# Fitting a nanobody to peptidyl-tRNA hydrolase

The starting design is a nanobody that sits against helices and nearby loops of an arthropod peptidyl-tRNA hydrolase, using all three CDR loops and part of its framework.

Target: MSKETVKSAERIVQYILVRSDLFTKLKWPKGAVMAQACHASNAVLHMFRDDTHVKEYLSDVDNMTTVILGGESESALLELQTRLQGVIDHKLWIEQPEGIVTALATKPYPKSIVAPYFTPFKTLK

Starting nanobody: EVQLQASGGGLVQPGGSLRLSCAASGIIESVDLMSWYRQAPGKQREVVATIFSDGYTYYQDSVEGRFTISRDMAKNTVYLQMNSLKPEDTAVYFCNAVVYGRKIVAYWGQGTQVTVSS

The predicted pose of the binder on its target:
């Protein structure tokens, strides 16, 4: 049995952390909260568009995998950013005109590389 | 290159405890984090606990307070102490290491079965 010549690469996934308190505390409409994830995702894919994982992720636009999780606060996103800085390429989204942090999106990566950083977060409700 | 060998699984009654071990060998000084994943029958593999090189730890909500991830630098071993086990914890458990370098690479150990039933 060939060790790695016939096995597919690990799935390339994008993780996004969105502030759940935008909805629960600040009472943003659902569409406005969803837009934050879109902003972060679009920005990070553009910023890293020449990256191999991004190219692979976008090579089959009908089968992209995105994992969206909820963070309880602005500080949760900032703490995550500190962990990712220098290791996992990402974009922290700051929404205008409010000037507040709303979402963080990673560049697409093999799942086992990125998933550990998101261990404590749950699916956005 | 890093090689991981997981052990310590077994059959235990609800409320019981197990300690999983993951022995690492190779170039372990460059490991940025180690994690335990689990895969229940018919489910996707999920991360349950992570320990970073500085000792900081993350836990999945469903195991927080019951599971403890730790590491022994002298033995190059990462542990998962699992207390207050529930039938829902039944799964094959895998250890994983992520190495930061020119490119980020993940390494997997073989699985060890944990079964929680009366």
């Amino acid at each position: 049995m060939s060790k790695e010549t016939v096995k597919s690469a690990e799935r390339i996934v994008q993780y996004i952390l969105v502030r759940s308190d935008l909805f629960t505390k600040l009472k943003w409409p659902k569409g406005a909260v969803m837009a934050q994830a879109c902003h972060a995702s679009n920005a990070v894919l553009h910023m890293f568009r020449d990256d191999t994982h991004v190219k692979e992720y976008l090579s089959d636009v009908d089968n992209m995998t995105t994992v969206i999780l909820g963070g309880e606060s602005e500080s949760a996103l900032l703490e995550l950013q500190t962990r990712l800085q220098g290791v996992i390429d990402h974009k922290l989204w700051i929404e205008q005109p409010e000037g507040i942090v709303t979402a963080l999106a990673t560049k697409p990566y093999p799942k086992s590389i990125v998933a550990p950083y998101f261990t404590p977060f749950k699916t956005l409700k | 290159e890093v090689q991981l060998q997981a052990s310590g699984g077994g059959l235990v009654q609800p409320g019981g405890s197990l300690r999983l071990s993951c022995a690492a060998s190779g170039i372990i000084e460059s490991v940025d984090l180690m994690s335990w994943y689990r895969q229940a029958p018919g489910k996707q593999r999920e991360v349950v606990a992570t320990i970073f090189s500085d000792g900081y730890t993350y836990y999945q909500d469903s195991v927080e307070g019951r599971f403890t991830i730790s590491r022994d630098m002298a033995k190059n071993t990462v542990y998962l102490q699992m207390n207050s086990l529930k039938p829902e914890d039944t799964a094959v458990y895998f250890c994983n290491a992520v190495v930061y370098g020119r490119k980020i690479v993940a390494y997997w150990g073989q699985g060890t079965q944990v079964t929680v039933s009366s």

Residues are numbered sequentially along each chain, not by an antibody scheme. All structures and outcomes here are computational predictions about the interface, not measurements.

At the center, binder Leu33, Thr50, Phe52 and Tyr58 cover a patch formed by target Pro116, Tyr117, Thr119 and Pro120. Binder Asp54 and Asp61 make salt bridges with target Arg83 and Lys122, respectively. In CDR3, Tyr100 meets target Gly86 and Val87, while Ile104 rests on target Val87 and Ile113.

## CDR2 and CDR3 side chains

Problem: What does Tyr59→Phe do in CDR2?

Solution: Predicted binding is essentially unchanged. Either ring only grazes target Thr119 and Pro120, so the hydroxyl appears to matter little. The starting sequence remains the working design.

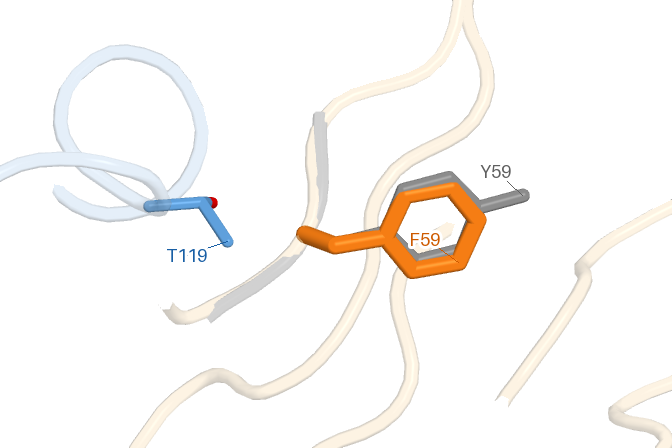
Tyr59→Phe beside target Thr119, with the old side chain in gray, the new one in orange and the target in blue. Each close-up shows one of several predicted models, with close polar atoms joined by dashes; the text follows the consensus of the predictions, so the two can differ.

Problem: How does the CDR3 variant Val98→Trp fare?

Solution: It is a far poorer predicted binder and is dropped. Valine lies just within reach of target Ser112 and Ile113, and with tryptophan the model finds no reliable placement for the nanobody. The large indole probably needs more room than this site offers.

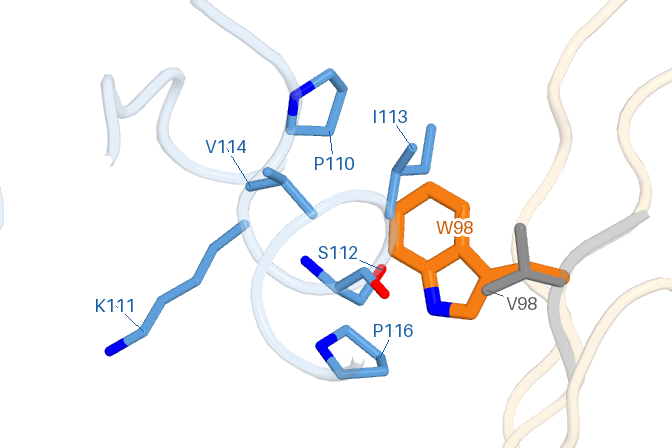
Val98→Trp overlaid on the earlier pose, near target Ser112, Ile113 and Pro116.

Problem: What follows from Tyr100→Met, also in CDR3?

Solution: The variant is about as likely to bind, by the model, and is not adopted. Tyrosine lies against target Gly86 and Val87 and hydrogen-bonds to the Gly86 backbone. Methionine keeps only the Val87 contact, suggesting that the ring and its bond are dispensable here.

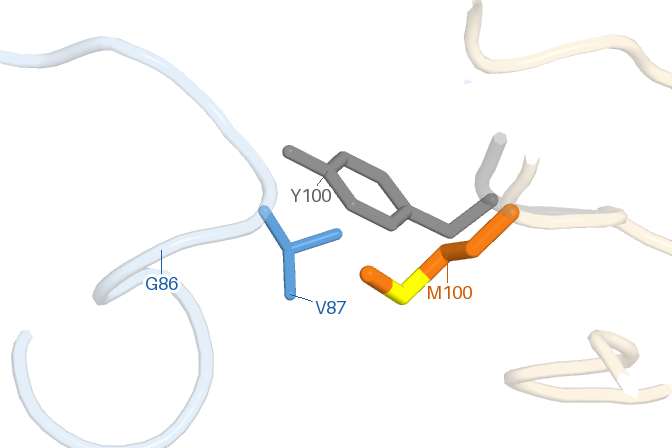
Tyr100→Met with target Gly86 and Val87.

## Around target Arg83

Problem: Phe52→Tyr adds a hydroxyl in CDR2. What is the effect?

Solution: It is predicted to weaken binding greatly, so Phe52 stays. The phenyl ring packs against target Arg83 and Tyr117, whereas the variant has no dependable bound structure. The hydroxyl may crowd this site or be buried without a partner.

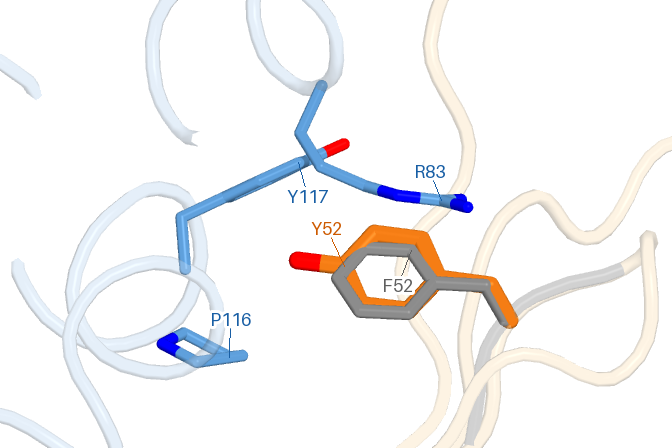
Phe52→Tyr superimposed on the earlier pose, with target Arg83, Pro116 and Tyr117.

Problem: What about Leu33→Ile + Phe52→Tyr, which also changes CDR1?

Solution: This too is a much poorer predicted binder and is set aside. Leu33 normally contacts target Pro116 and Tyr117, but no trustworthy pose emerges for the pair. Tyr52 alone causes a large loss, so the effect of isoleucine is unknown.

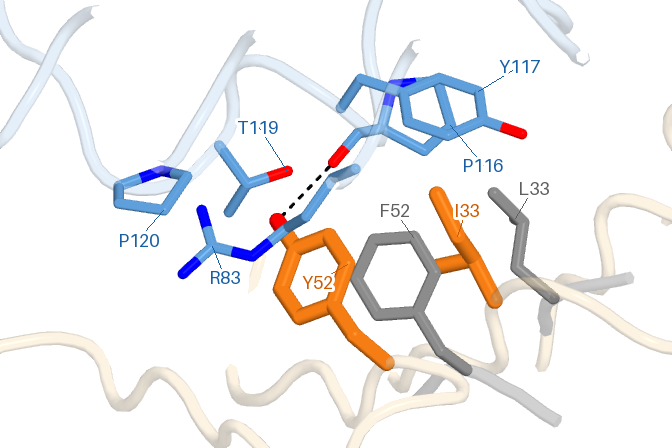
Leu33→Ile + Phe52→Tyr near target Arg83, Pro116 and Tyr117.

Problem: How does Asp54→Tyr + Tyr59→Phe in CDR2 compare with the working design?

Solution: The pair is predicted to destabilize the complex severely and is discarded. It removes the carboxylate that pairs with target Arg83, and the nanobody's position becomes uncertain. Because Phe59 alone is neutral, Tyr54 is the likelier cause, perhaps through its bulk.

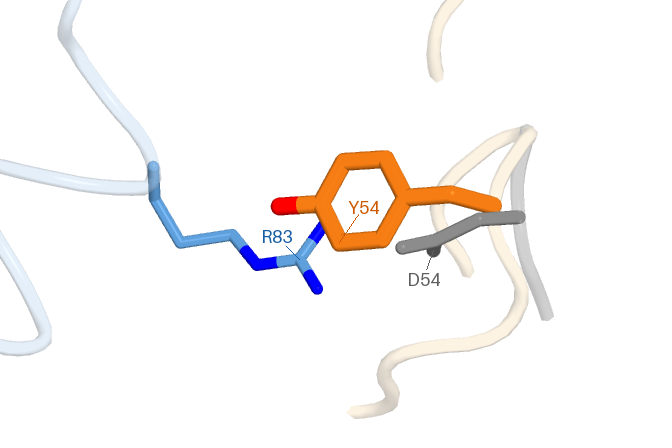
Asp54→Tyr overlaid on the earlier pose, beside target Arg83.

## Along the target helix at Ser112 and Pro116

Problem: What happens with Thr50→Leu + Ile104→Leu, in CDR2 and CDR3?

Solution: By the model, the variant is far less likely to bind, and it is not kept. Thr50 hydrogen-bonds to target Thr119 and the Pro116 backbone, which a leucine side chain cannot do, while Ile104 touches target Val87 and Ile113. The lost hydroxyl is a plausible cause, but this variant gives no reliable structure and cannot separate the mutations.

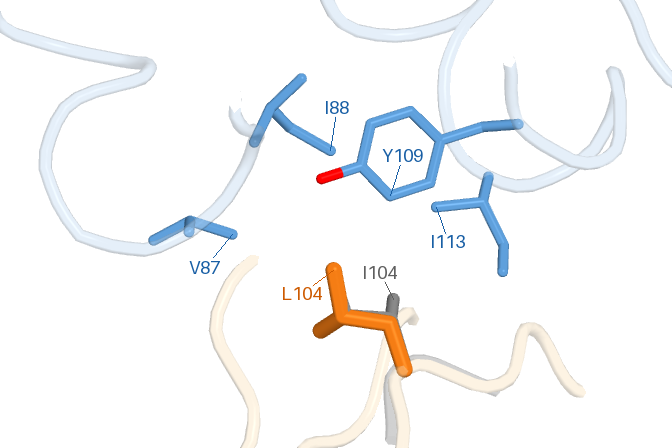
Ile104→Leu among target Val87, Ile88, Tyr109 and Ile113.

Problem: Asp54→Val + Asn96→Phe makes CDR2 and CDR3 more hydrophobic. What results?

Solution: Predicted binding stays about level, and the working design is unchanged. Val54 gives up the salt bridge and only brushes target Arg83. Phe96 packs against target Pro116, where asparagine merely skimmed Ser112.

The nanobody also shifts. Its Asp32 now meets target Val87 and Tyr117, and its Ala106 meets Ser112. Meanwhile, binder Thr50 loses its Pro116 packing and Thr119 hydrogen bond, and binder Tyr58 leaves Tyr117. These gains and losses may cancel.

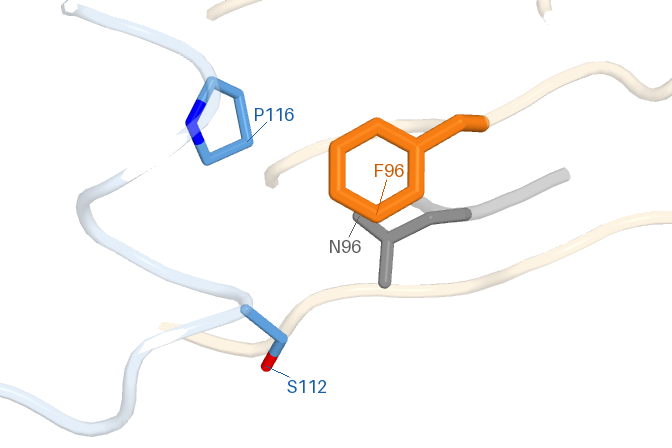
Asn96→Phe with target Ser112 and Pro116.

Problem: What is the effect of Ala106→Tyr in CDR3?

Solution: Binding is predicted to weaken sharply, and the mutation is rejected. Alanine lightly touches target Ser112 and Ile113, while the tyrosine variant cannot be placed with confidence. As at binder position 98, the gap is probably too small for an aromatic ring.

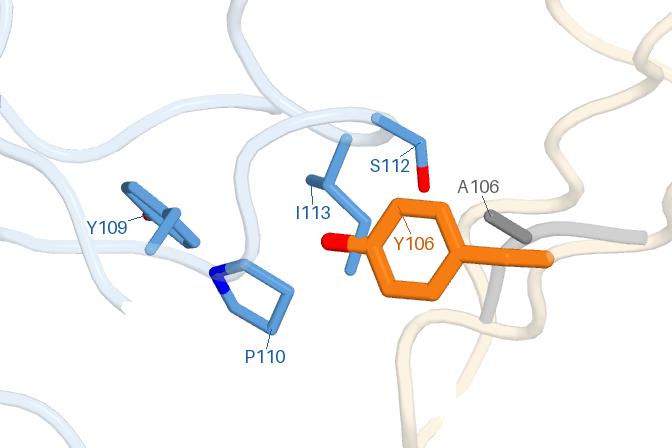
Ala106→Tyr laid over the earlier pose, near target Tyr109, Ser112 and Ile113.

Problem: How does Tyr58→Phe + Ala106→Thr, in CDR2 and CDR3, perform?

Solution: It is a better predicted binder and becomes the working design. Phe58 keeps the contacts tyrosine made with target Tyr117, Thr119 and Pro120. Thr106 packs against target Ser112 and Ile113 and hydrogen-bonds to the serine, and the backbone of binder Arg45 gains a hydrogen bond to target Lys111. The new contacts suggest that a small polar side chain suits position 106, although neither mutation is tested alone.

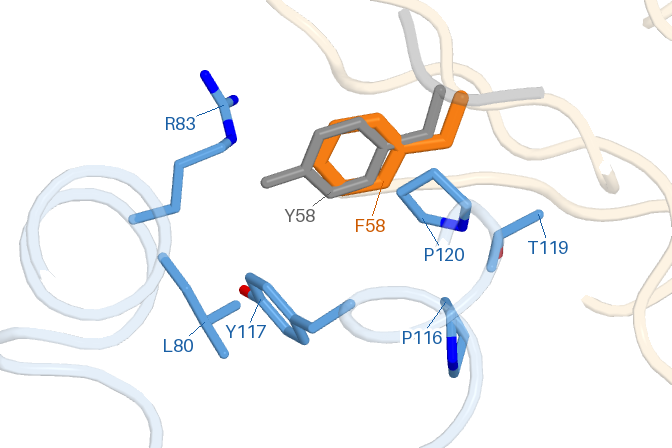
Tyr58→Phe with target Arg83, Tyr117, Thr119 and Pro120.

Problem: What does Phe52→Glu + Thr106→Val do to this new working design?

Solution: It is predicted to destabilize the complex greatly and is dropped. Glutamate replaces the ring lying against target Arg83 and Tyr117, and valine lacks the hydroxyl that bonds to target Ser112. No credible pose remains, and either change could be responsible. A negative charge near an arginine does not guarantee a gain.

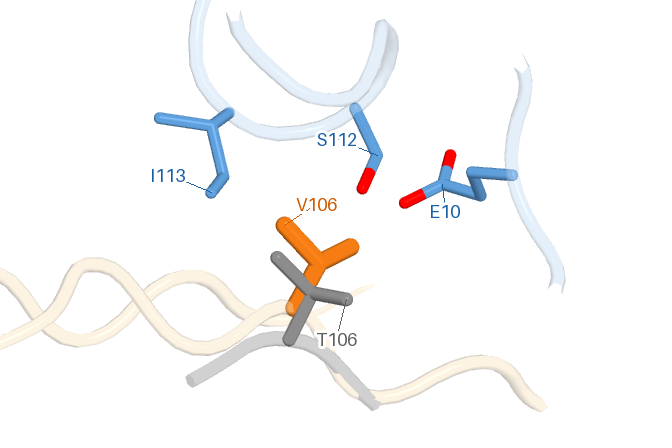
Thr106→Val overlaid on the earlier pose, with target Glu10, Ser112 and Ile113.

## The surface from target Val87 to Tyr117

Problem: What comes of Asp32→Leu + Ile104→Leu, in CDR1 and CDR3?

Solution: The pair is predicted to strengthen binding, and both mutations are carried forward. Asp32 has no consistent target contact, while Leu32 grazes target Val87 and Tyr117. Ile104 by now packs only against target Ile113, whereas Leu104 reaches Val87 too. Better coverage of this hydrophobic surface may outweigh the loss of the bond from binder Arg45 to target Lys111, but each mutation's share is unknown.

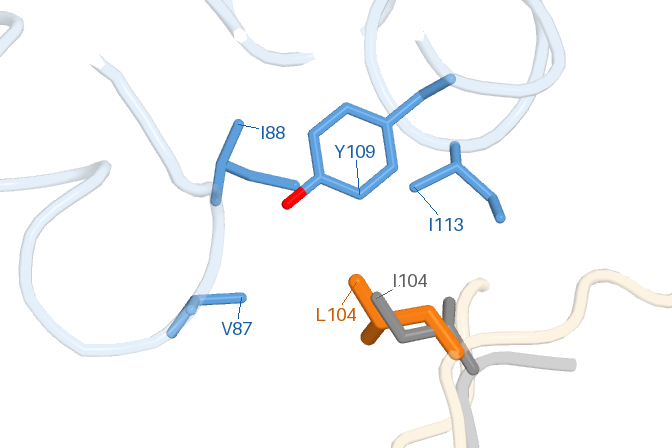
Ile104→Leu beside target Val87, Ile88, Tyr109 and Ile113.

Problem: How does Phe52→Tyr behave in this background?

Solution: Once more it gives a far poorer predicted binder, and Phe52 is retained. The packing against target Arg83 and Tyr117 gives way to an uncertain pose. The repeat suggests that the site itself disfavors the hydroxyl.

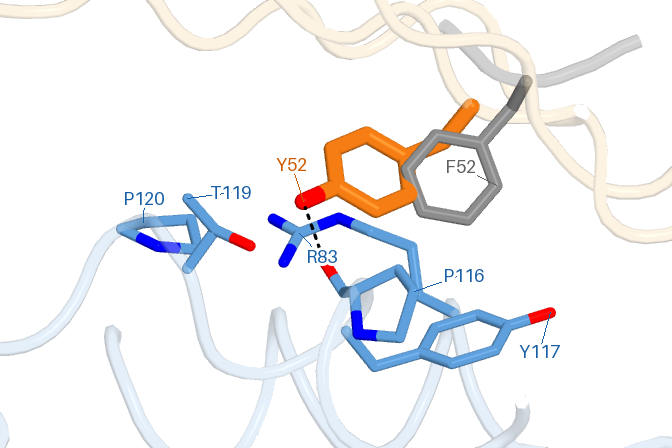
Phe52→Tyr near target Arg83, Pro116 and Tyr117.

Problem: What is the outcome of Leu33→Phe + Leu104→Thr, in CDR1 and CDR3?

Solution: The model makes this variant much less likely to bind, so it is discarded. Phe33 adds target Ile113 to leucine's contacts with Pro116 and Tyr117, while Thr104 keeps Ile113 but loses Val87. The pose shifts, bringing binder Leu32 and Tyr100 onto target Val87 and binder Val98 onto Ile113.

In exchange, target Thr119 loses its packing with binder Val47 and its hydrogen bond to Thr50, and binder Thr106 no longer packs against Ser112. The new contacts apparently cannot replace those displaced.

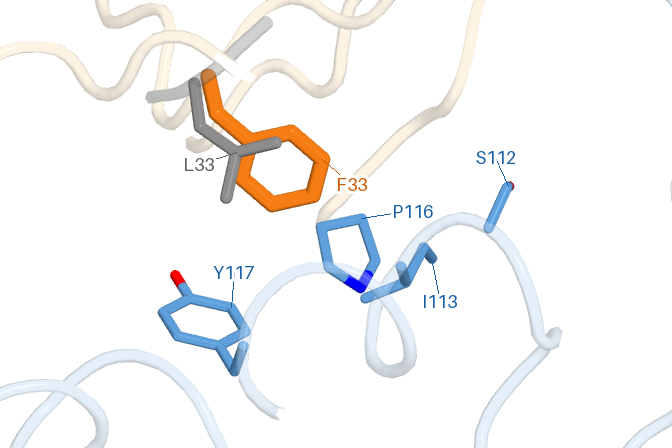
Leu33→Phe with target Ser112, Ile113, Pro116 and Tyr117.

## The target loops at Thr119 and Gly86

Problem: What does Thr50→Leu do on its own?

Solution: It is predicted to weaken binding drastically, so threonine stays. Thr50 rests on target Pro116 and hydrogen-bonds to Thr119, and the leucine variant has no convincing pose. Added bulk, the missing hydroxyl or both are probably responsible, which could also explain the earlier result with Thr50→Leu + Ile104→Leu.

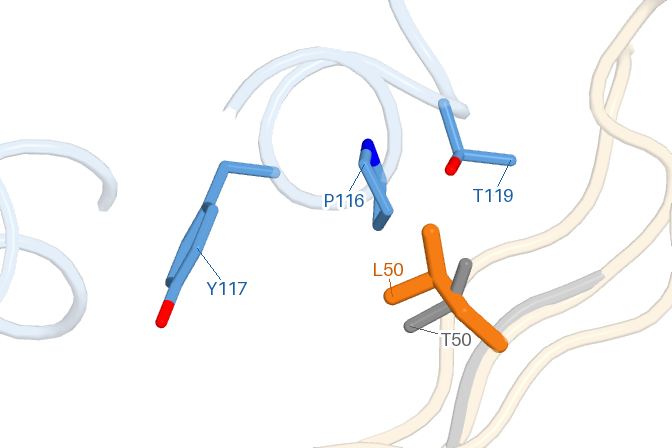
Thr50→Leu superimposed on the earlier pose, with target Pro116, Tyr117 and Thr119.

Problem: How does Tyr100→Arg in CDR3 affect the complex?

Solution: It is predicted to stabilize the complex and joins the working design. Tyr100 no longer has a steady target contact in this background, whereas arginine hydrogen-bonds to the backbone of target Gly86. Its long, flexible side chain probably helps bring a donor to the carbonyl.

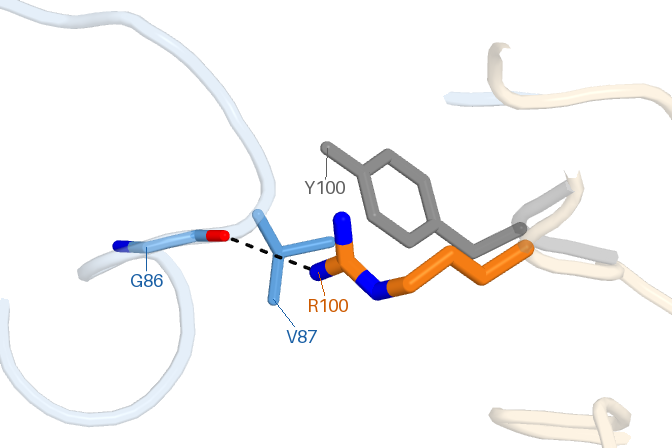
Tyr100→Arg with target Gly86 and Val87.

Problem: What happens with Phe58→Met in CDR2?

Solution: The variant is a better predicted binder and is kept. Phe58 at this stage touches target Arg83, Tyr117, Thr119 and Pro120, and methionine retains all but Arg83. The contacts do not explain the gain, though a flexible chain might fit the surface more closely.

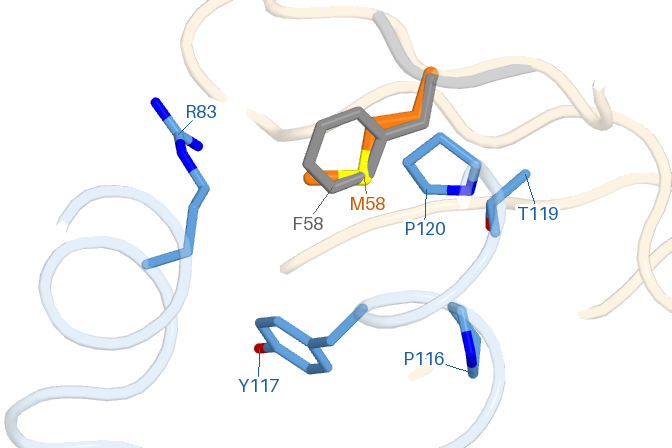
Phe58→Met near target Arg83, Tyr117, Thr119 and Pro120.

## The whole interface

The best design carries Asp32→Leu + Tyr58→Met + Tyr100→Arg + Ile104→Leu + Ala106→Thr. It is a far better predicted binder than the start, and its confidently modelled interface also includes a salt bridge from binder Lys103 to target Glu4.

Final nanobody: EVQLQASGGGLVQPGGSLRLSCAASGIIESVLLMSWYRQAPGKQREVVATIFSDGYTMYQDSVEGRFTISRDMAKNTVYLQMNSLKPEDTAVYFCNAVVRGRKLVTYWGQGTQVTVSS

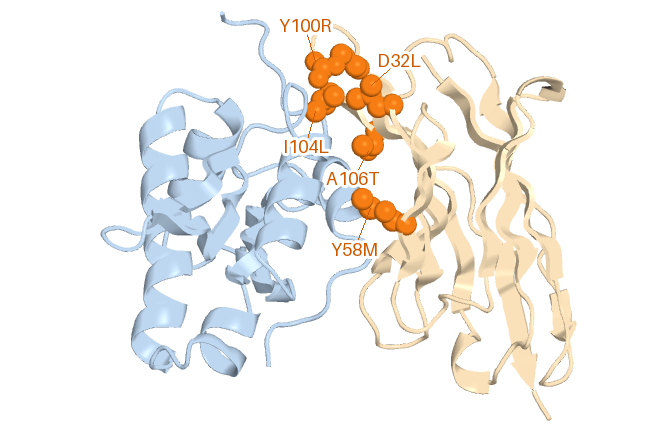
The final complex, with the target in pale blue, the binder in pale orange and side chains that differ from the start as orange spheres.

The predictions favor preserving the binder's core: Leu33 against target Pro116 and Tyr117, Phe52 against Arg83 and Tyr117, and the small hydroxyl-bearing Thr50 bonded to Thr119. Framework Val47 and Trp108 add packing. Acidic residues at binder positions 54 and 61 pair with target Arg83 and Lys122, although one neutral double variant does without the first bridge.

Around that core, they favor a hydrophobic residue at binder position 58, with methionine the best tried, and a long hydrogen-bond donor, arginine, at 100. Threonine at 106 facing target Ser112 and leucines at 32 and 104 near target Val87 are also favored, on the evidence of paired mutations.

They argue against large aromatics at binder positions 98 and 106, tyrosine at 52 and probably 54, and leucine at 50. Glu52 with Val106, and Phe33 with Thr104, are disfavored as pairs. By the model, this target rewards modest additions that leave the central packing and the Thr119 hydrogen bond in place.